Reshaping a minibinder against a NUDIX hydrolase

The surface this binder covers is one helix and its neighbouring loops on a NUDIX family hydrolase from Haloquadratum walsbyi. It mixes acidic and basic side chains with exposed isoleucines, and the 77-residue binder meets it with its second and fifth helices.

Target sequence: MTEDHLCATVSVRGVLTDPHGQLIVVQRSSDRQWELPGGRLAPDEPPIRGLKRELIEETGISVAVETILCADSWINDRTQDRFAVYYTCSCETPESDVILSEEHIDCQWMSPSAVETVLCEKHMAAVRASLDTDVDLDDSTDQSGDTDVAMSLVTTQSPRSDE

Starting binder: PPPPYDPDTLMAFLARHLDRATAPGRLVRRYLKSVLDIDVDDVLAAARAGDRDALLDLFDDDGDDFDAFVRFVRRLQ

This is the structural model for those sequences.
């Protein structure tokens, strides 16, 4: 019996913020686009271990993986099925202890406004979700209305105001 | 698929770099500690002694963690 199941390459990515509210981003050598650090899971690689590995490979930073921000699936421009999970992370090593590889991958800490100028919308949605979850969710009325946390879907697909 | 990584070559690499302040040495130490939760000093001691059995015993019994470690080290080279 053949079933029509999603078969996708899985990526994990992290939103890692320093004490000043800046986020770490990395630049791909292949097309020079900026992205949240992370990448594809290897076969049999648990997501949290894969994210920790990617952060070490790309930035040299050891992280604790905190919570899931959101997950999404899509079909890219090359008709490949993709799936991604985004996590918040915190540093286990000092931020000044960044170790860059010689792979032509730039790594920078950027303010949220600077990050918005360089990240694609999908990654920026995860950043926005992390900023919304900074609104005290561990206390008081845990369901303040209007939370946009963890909701790639809640966004209505209104046409962008191109006109 | 690439051939299995030679344990003696891995141990020589670890003995040479693991306690150094080079980028490869620091990244491997962080991976061992943060990803695998393996004592770096134990890995270094096994590598310096050339003790294959001691090195392998530090990783899980089914070899999955050792294989992951070898893949990580290969990415650094």
């Amino acid at each position: 019996m053949t079933e029509d199941h999603l078969c996708a390459t899985v990526s994990v990515r992290g939103v890692l913020t320093d004490p000043h509210g800046q986020l770490i981003v990395v630049q791909r050598s292949s097309d020079r686009q900026w992205e949240l650090p992370g990448g594809r899971l290897a076969p049999d690689e648990p997501p949290i271990r894969g994210l920790k590995r990617e952060l070490i490979e790309e930035t040299g930073i050891s992280v604790a993986v905190e919570t899931i921000l959101c997950a999404d699936s899509w079909i890219n421009d090359r008709t490949q099925d993709r799936f991604a999970v985004y996590y918040t992370c915190s540093c286990e090593t000092p931020e000044s202890d960044v170790i860059l590889s010689e792979e032509h991958i730039d790594c920078q800490w950027m303010s949220p406004s600077a990050v918005e100028t360089v990240l694609c919308e999908k990654h920026m949605a995860a950043v926005r979700a992390s900023l919304d979850t900074d609104v005290d969710l561990d206390d008081s009325t845990d369901q303040s209305g209007d939370t946009d946390v963890a909701m790639s879907l809640v966004t209505t697909q209104s046409p962008r105001s191109d006109e | 698929p690439p051939p299995p990584y030679d344990p003696d070559t891995l141990m020589a690499f670890l003995a040479r770099h693991l306690d150094r302040a080079t980028a490869p040495g620091r990244l491997v130490r962080r991976y061992l500690k943060s990803v695998l939760d393996i004592d770096v000093d134990d890995v270094l001691a096994a590598a310096r002694a050339g003790d294959r059995d001691a090195l392998l015993d530090l990783f899980d019994d089914d070899g999955d963690d050792f294989d992951a470690f070898v893949r990580f080290v290969r990415r650094l080279q």

All structures and outcomes here are computed, and none comes from an experiment. Each mutant is made from the best design so far and compared with it. Replaced residues always belong to the binder, and the partners they touch belong to the target.

What happens with D64R, where the binder's Asp64 in helix 5 has no lasting contact with the target? The mutant is predicted to bind better. Arg64 forms a salt bridge with Asp44 in a target loop, so the gain probably comes from offering an acidic spot a long, positive side chain. D64R is carried forward.

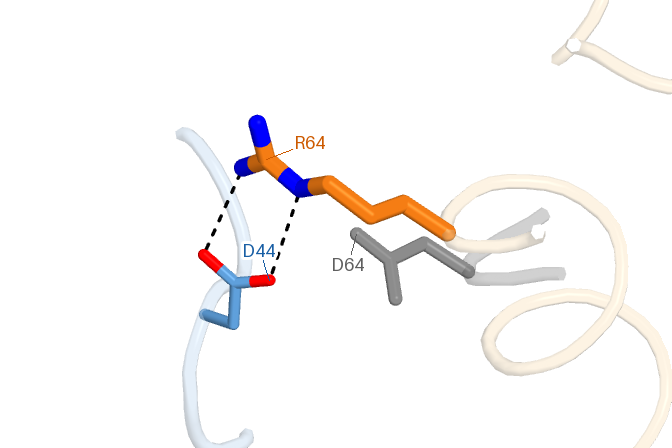
D64R beside target Asp44, with the old side chain gray, the new one orange and target residues blue. Each close-up shows one of several predicted models, with close polar atoms joined by dashes; the text counts only contacts that most of the models share.

How do A23T and S34E fare together in helix 2? Ala23 grazes the target's Ile99, while Ser34 has a backbone hydrogen bond with Lys52 and a hydrogen bond to Glu92. The pair is predicted to be strongly deleterious and is dropped. Thr23 settles against Asp97 and Ile99, but Glu34 loses the serine's bonds. An acid may be unwelcome near Glu92, though the two replacements cannot be judged separately.

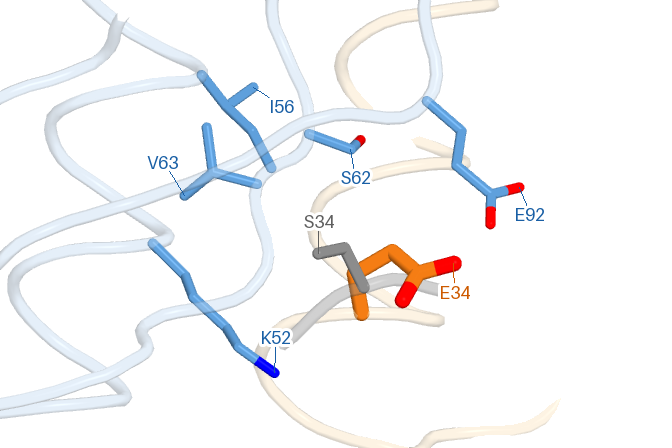
S34E near target Lys52, Ser62 and Glu92.

What does R71L do in helix 5, where Arg71 brushes the target's Ala42 and Pro43? It is predicted to be neutral. Leu71 finds no regular partner, which suggests that the arginine's light touch adds little in this design. Arg71 stays.

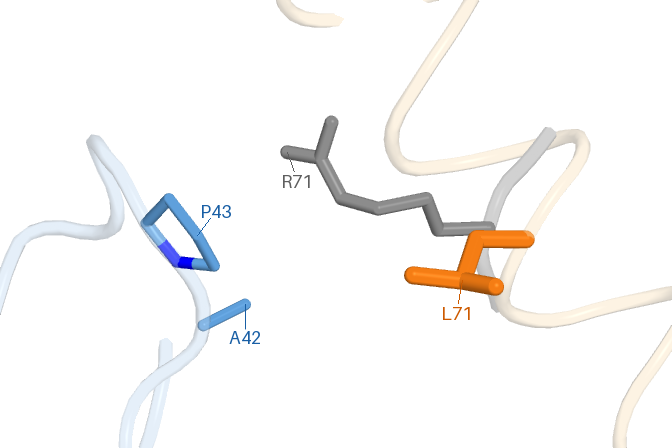
R71L beside target Ala42 and Pro43.

What about L27R in helix 2, where Leu27 rests against the target's Ile56 and Ile99? Predicted binding is about the same, and leucine is retained. Arg27 keeps those contacts, adds Glu57, and hydrogen-bonds to the backbone of Ile56 and Glu57. The new bonds may only repay the cost of pulling a charged group out of water.

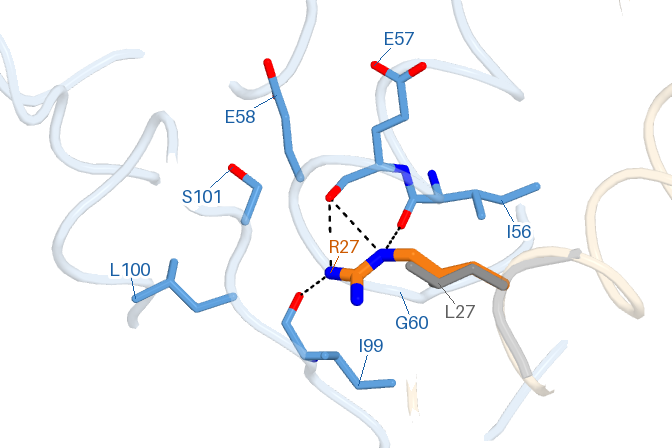
L27R among target Ile56, Glu57 and Ile99.

How does S34L, made alone, affect the site where Ser34 bonds to the target's Lys52 and Glu92? This mutant is predicted to bind far worse and is discarded. Its placement on the target is too uncertain for contacts to be read. Leucine is bulkier and has no hydroxyl, and either difference could matter.

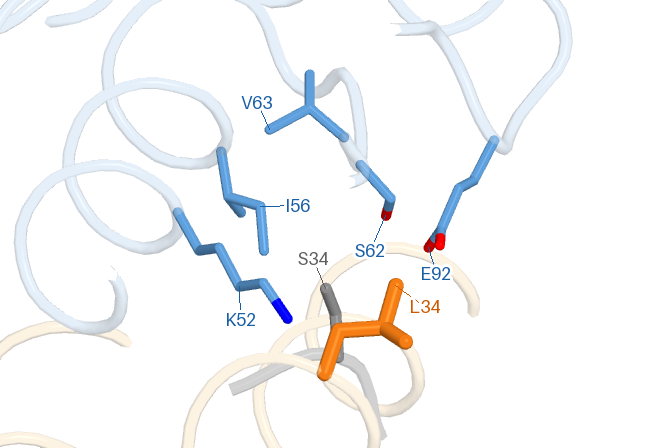
S34L with target Lys52, Ile56 and Glu92.

What follows from combining L27H and R64Y? Leu27 lies on the target's Ile56 and Ile99, and Arg64 pairs with Asp44. The combination is predicted to be highly deleterious, so neither is kept. His27 holds the isoleucine contacts and bonds to the Ile56 backbone, while Tyr64 only skims Asp44 and Glu45. The lost salt bridge is a plausible cause, but the histidine may contribute.

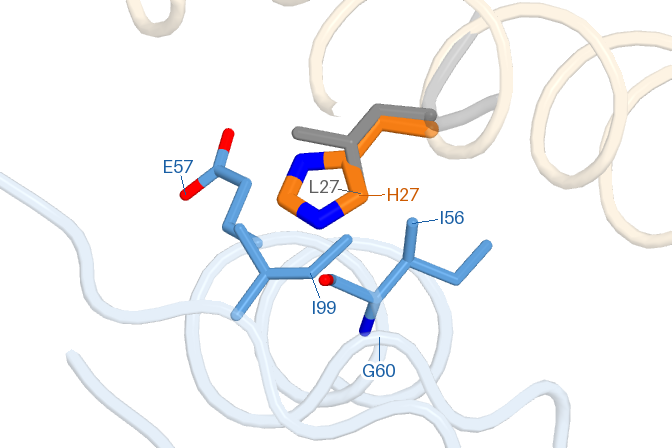
L27H near target Ile56, Gly60 and Ile99.

And R26E with L27G, both in helix 2? Arg26 has a salt bridge to the target's Asp97, and Leu27 covers Ile56 and Ile99. The mutant is predicted to bind worse and is set aside. Glu26 has no persistent partner, and Gly27 hardly reaches Ile56. Lost charge pairing, lost hydrophobic contact and glycine's tendency to loosen helices could all play a part.

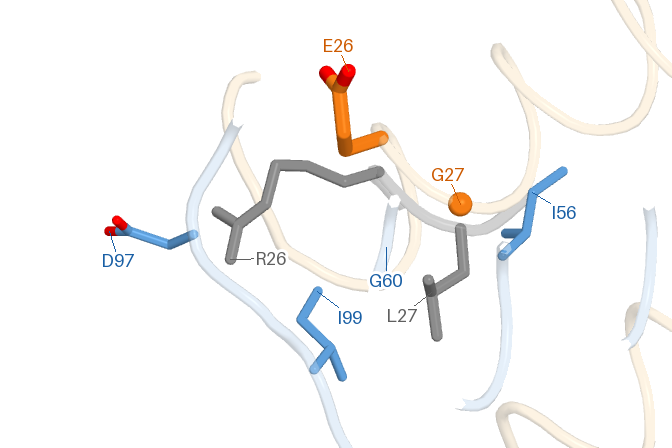
R26E and L27G with target Ile56, Asp97 and Ile99.

What is the effect of D65R in helix 5, where Asp65 forms a salt bridge with the target's Arg49? The prediction is deleterious, so aspartate remains. Arg65 puts a positive charge near Arg49, and repulsion probably shifts the binder: its Leu27 and Arg30 leave the target's Ile56, and its Ser34 loses the bond with Lys52.

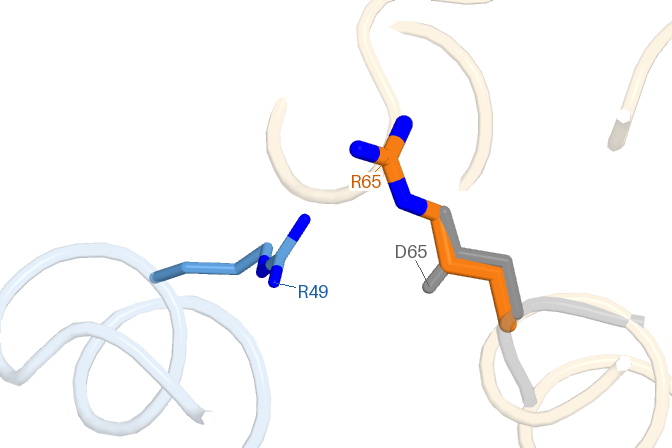
D65R beside target Arg49, with the old binder laid onto the new pose.

How do R30A and D67R work out together? Arg30 in helix 2 leans on the target's Ile56 and hydrogen-bonds to Ser96 and the Gly60 backbone, while Asp67 in helix 5 has no stable contact. This mutant is predicted to bind better, and both replacements are carried forward. Ala30 keeps only the Ile56 contact, and Arg67 lightly touches Asp44. The binder's Arg64 gains contact with Pro46 and a bond to the Asp44 backbone, and its Arg71 settles on Ala42. Helix 5 may sit more snugly on this loop, but neither replacement can be credited alone.

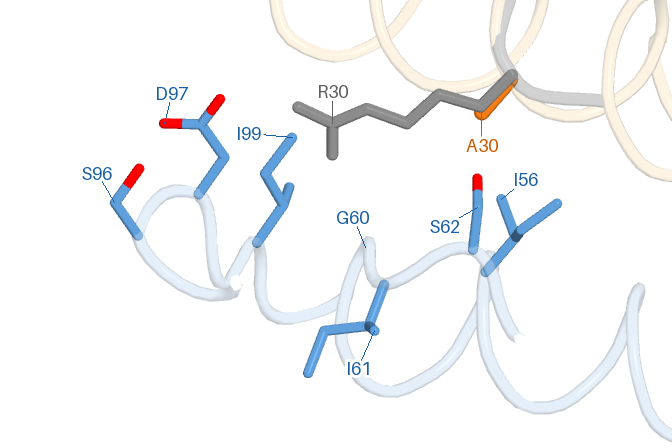
R30A near target Ile56, Gly60 and Ser96.

What does R71F do, with Arg71 now resting on the target's Ala42? It is predicted to bind much worse and is not kept. Phe71 makes no lasting contact. Leucine also lost contact, with no predicted cost in the earlier design, so the arginine may matter more now, or a rigid ring may fit poorly. The contacts do not settle which.

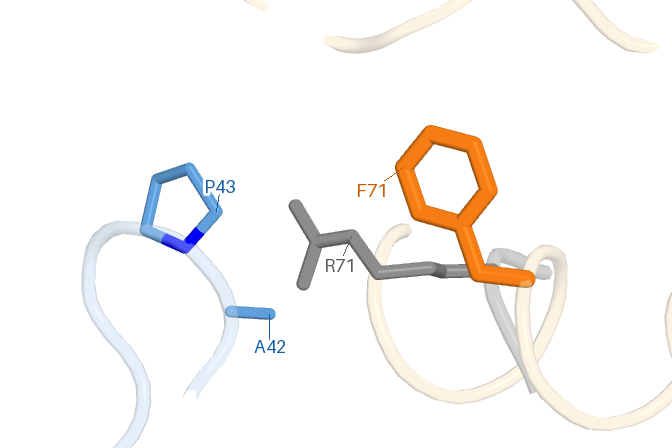
R71F beside target Ala42 and Pro43.

What about D65E, which lengthens the acid paired with the target's Arg49? The replacement is predicted to be strongly deleterious, and Asp65 stays. Glu65 still forms the salt bridge, although the binder's Leu27 loses touch with Ile99. The extra carbon may disturb the spacing between the proteins, but the contacts hardly explain so large a drop.

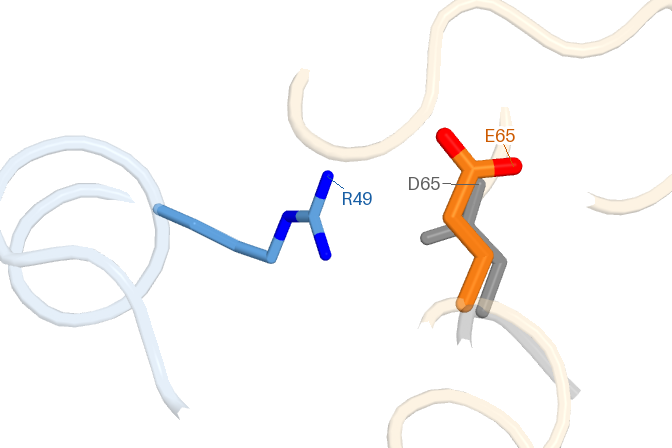
D65E beside target Arg49.

How does the design respond to S34A with F72W? Ser34 bonds to the target's Lys52 and Glu92, and Phe72 in helix 5 lies across Arg53, Ile56 and Glu57. Predicted binding is far worse, and both are dropped. Ala34 loses the serine's bonds, Trp72 loses Arg53, and the binder's Leu27 and Ala30 come away from Ile56. The missing hydroxyl, the larger ring or both could be responsible.

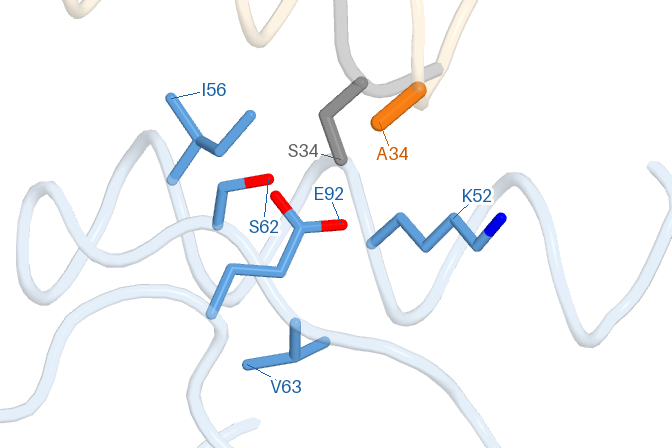
S34A near target Lys52, Ser62 and Glu92.

What happens when L27K replaces the leucine lying against the target's Ile56 and Ile99? It is predicted to be beneficial and joins the best design so far. Lys27 keeps those contacts, adds Glu57 and Gly60, and hydrogen-bonds to the backbone of Glu57 and Ile99. Its carbon chain seems to stand in for leucine while its amine links the target's helix and loop, a link that arginine did not make.

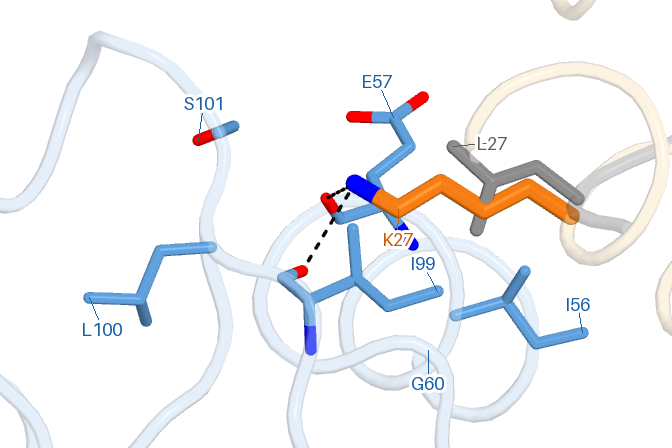
L27K among target Ile56, Glu57, Gly60 and Ile99.

What does R26K change, where Arg26 now touches the target's Ile99 and bonds to the Asp97 backbone? Predicted binding is essentially unchanged, so arginine is retained. Lys26 keeps the Ile99 contact without the hydrogen bond, suggesting that this bond is dispensable.

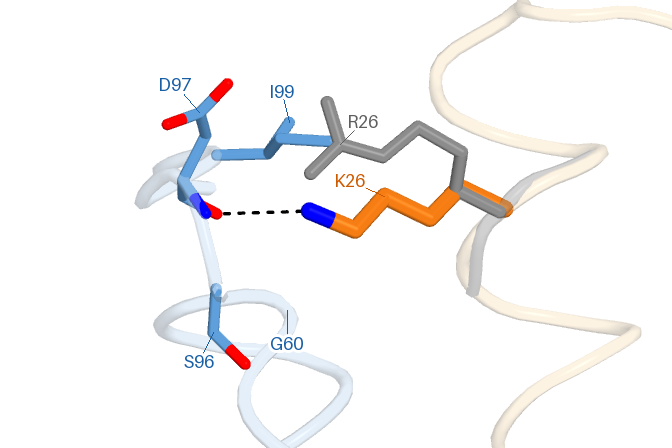
R26K beside target Asp97 and Ile99.

How does K27R compare, given that Lys27 bonds to the target backbone at Glu57 and Ile99? The mutant is predicted to bind worse, and lysine stays. Arg27 bonds to the backbone of Ile56 and Glu57 but leaves Gly60 and Ile99. The charge is the same, so the shape and placement of the tip probably matter.

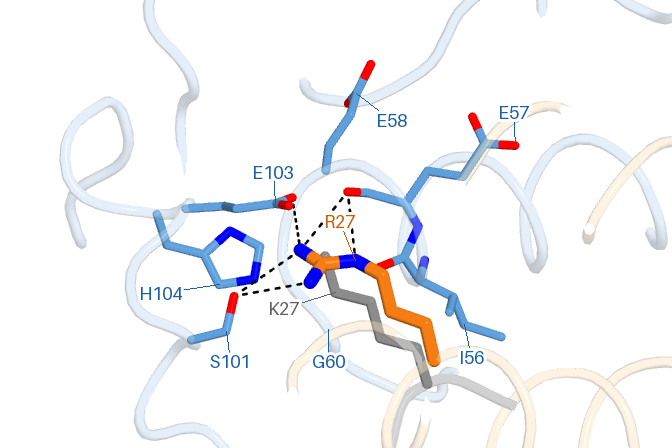
K27R near target Ile56, Glu57 and Gly60.

And K27Q, which puts an uncharged amide in place of the lysine spanning the target's Glu57 and Ile99? It is predicted to be deleterious and is not adopted. Gln27 touches Ile56 and Ile99 and bonds to the backbone of Ile56 and Glu57. Like arginine, it misses the Ile99 backbone, which supports the inference that this bond gives lysine its advantage.

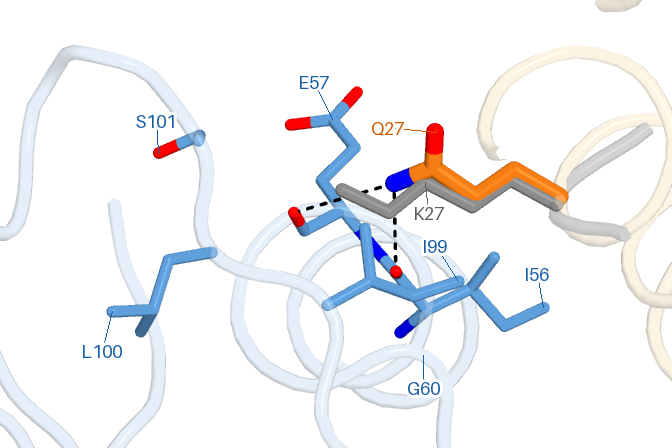
K27Q among target Ile56, Glu57 and Ile99.

The best design overall carries L27K, R30A, D64R and D67R. It is predicted to bind far better than the starting binder, and its interface is modelled with confidence.

Final binder: PPPPYDPDTLMAFLARHLDRATAPGRKVRAYLKSVLDIDVDDVLAAARAGDRDALLDLFDDDGRDFRAFVRFVRRLQ

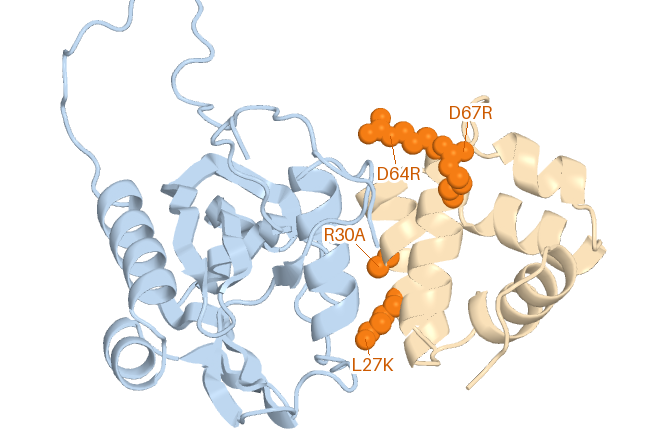
The final complex, with the target pale blue, the binder pale orange and the side chains that differ from the start as orange spheres.

On binder helix 2, the predictions favor lysine at 27, covering the target's Ile56 and bonding to the backbone of Glu57 and Ile99. They favor a small hydroxyl, serine, at 34 beside Lys52 and Glu92. Position 26 accepts arginine or lysine. The binder's Tyr31 and Val35 also lie on the target helix but were never varied.

On helix 5, they favor arginine at 64 for the target's Asp44 and specifically aspartate at 65 for Arg49. Binder Phe72 over Arg53, Ile56 and Glu57 appears worth keeping, while Arg75, paired with Glu57, is untested. Ala30 and Arg67 are supported only as a pair. The predictions argue against leucine at 34, phenylalanine at 71, and a positive charge or longer acid at 65. More tentatively, since these came only in pairs, they disfavor glutamate at 26 or 34, glycine or histidine at 27, alanine at 34, tyrosine at 64 and tryptophan at 72.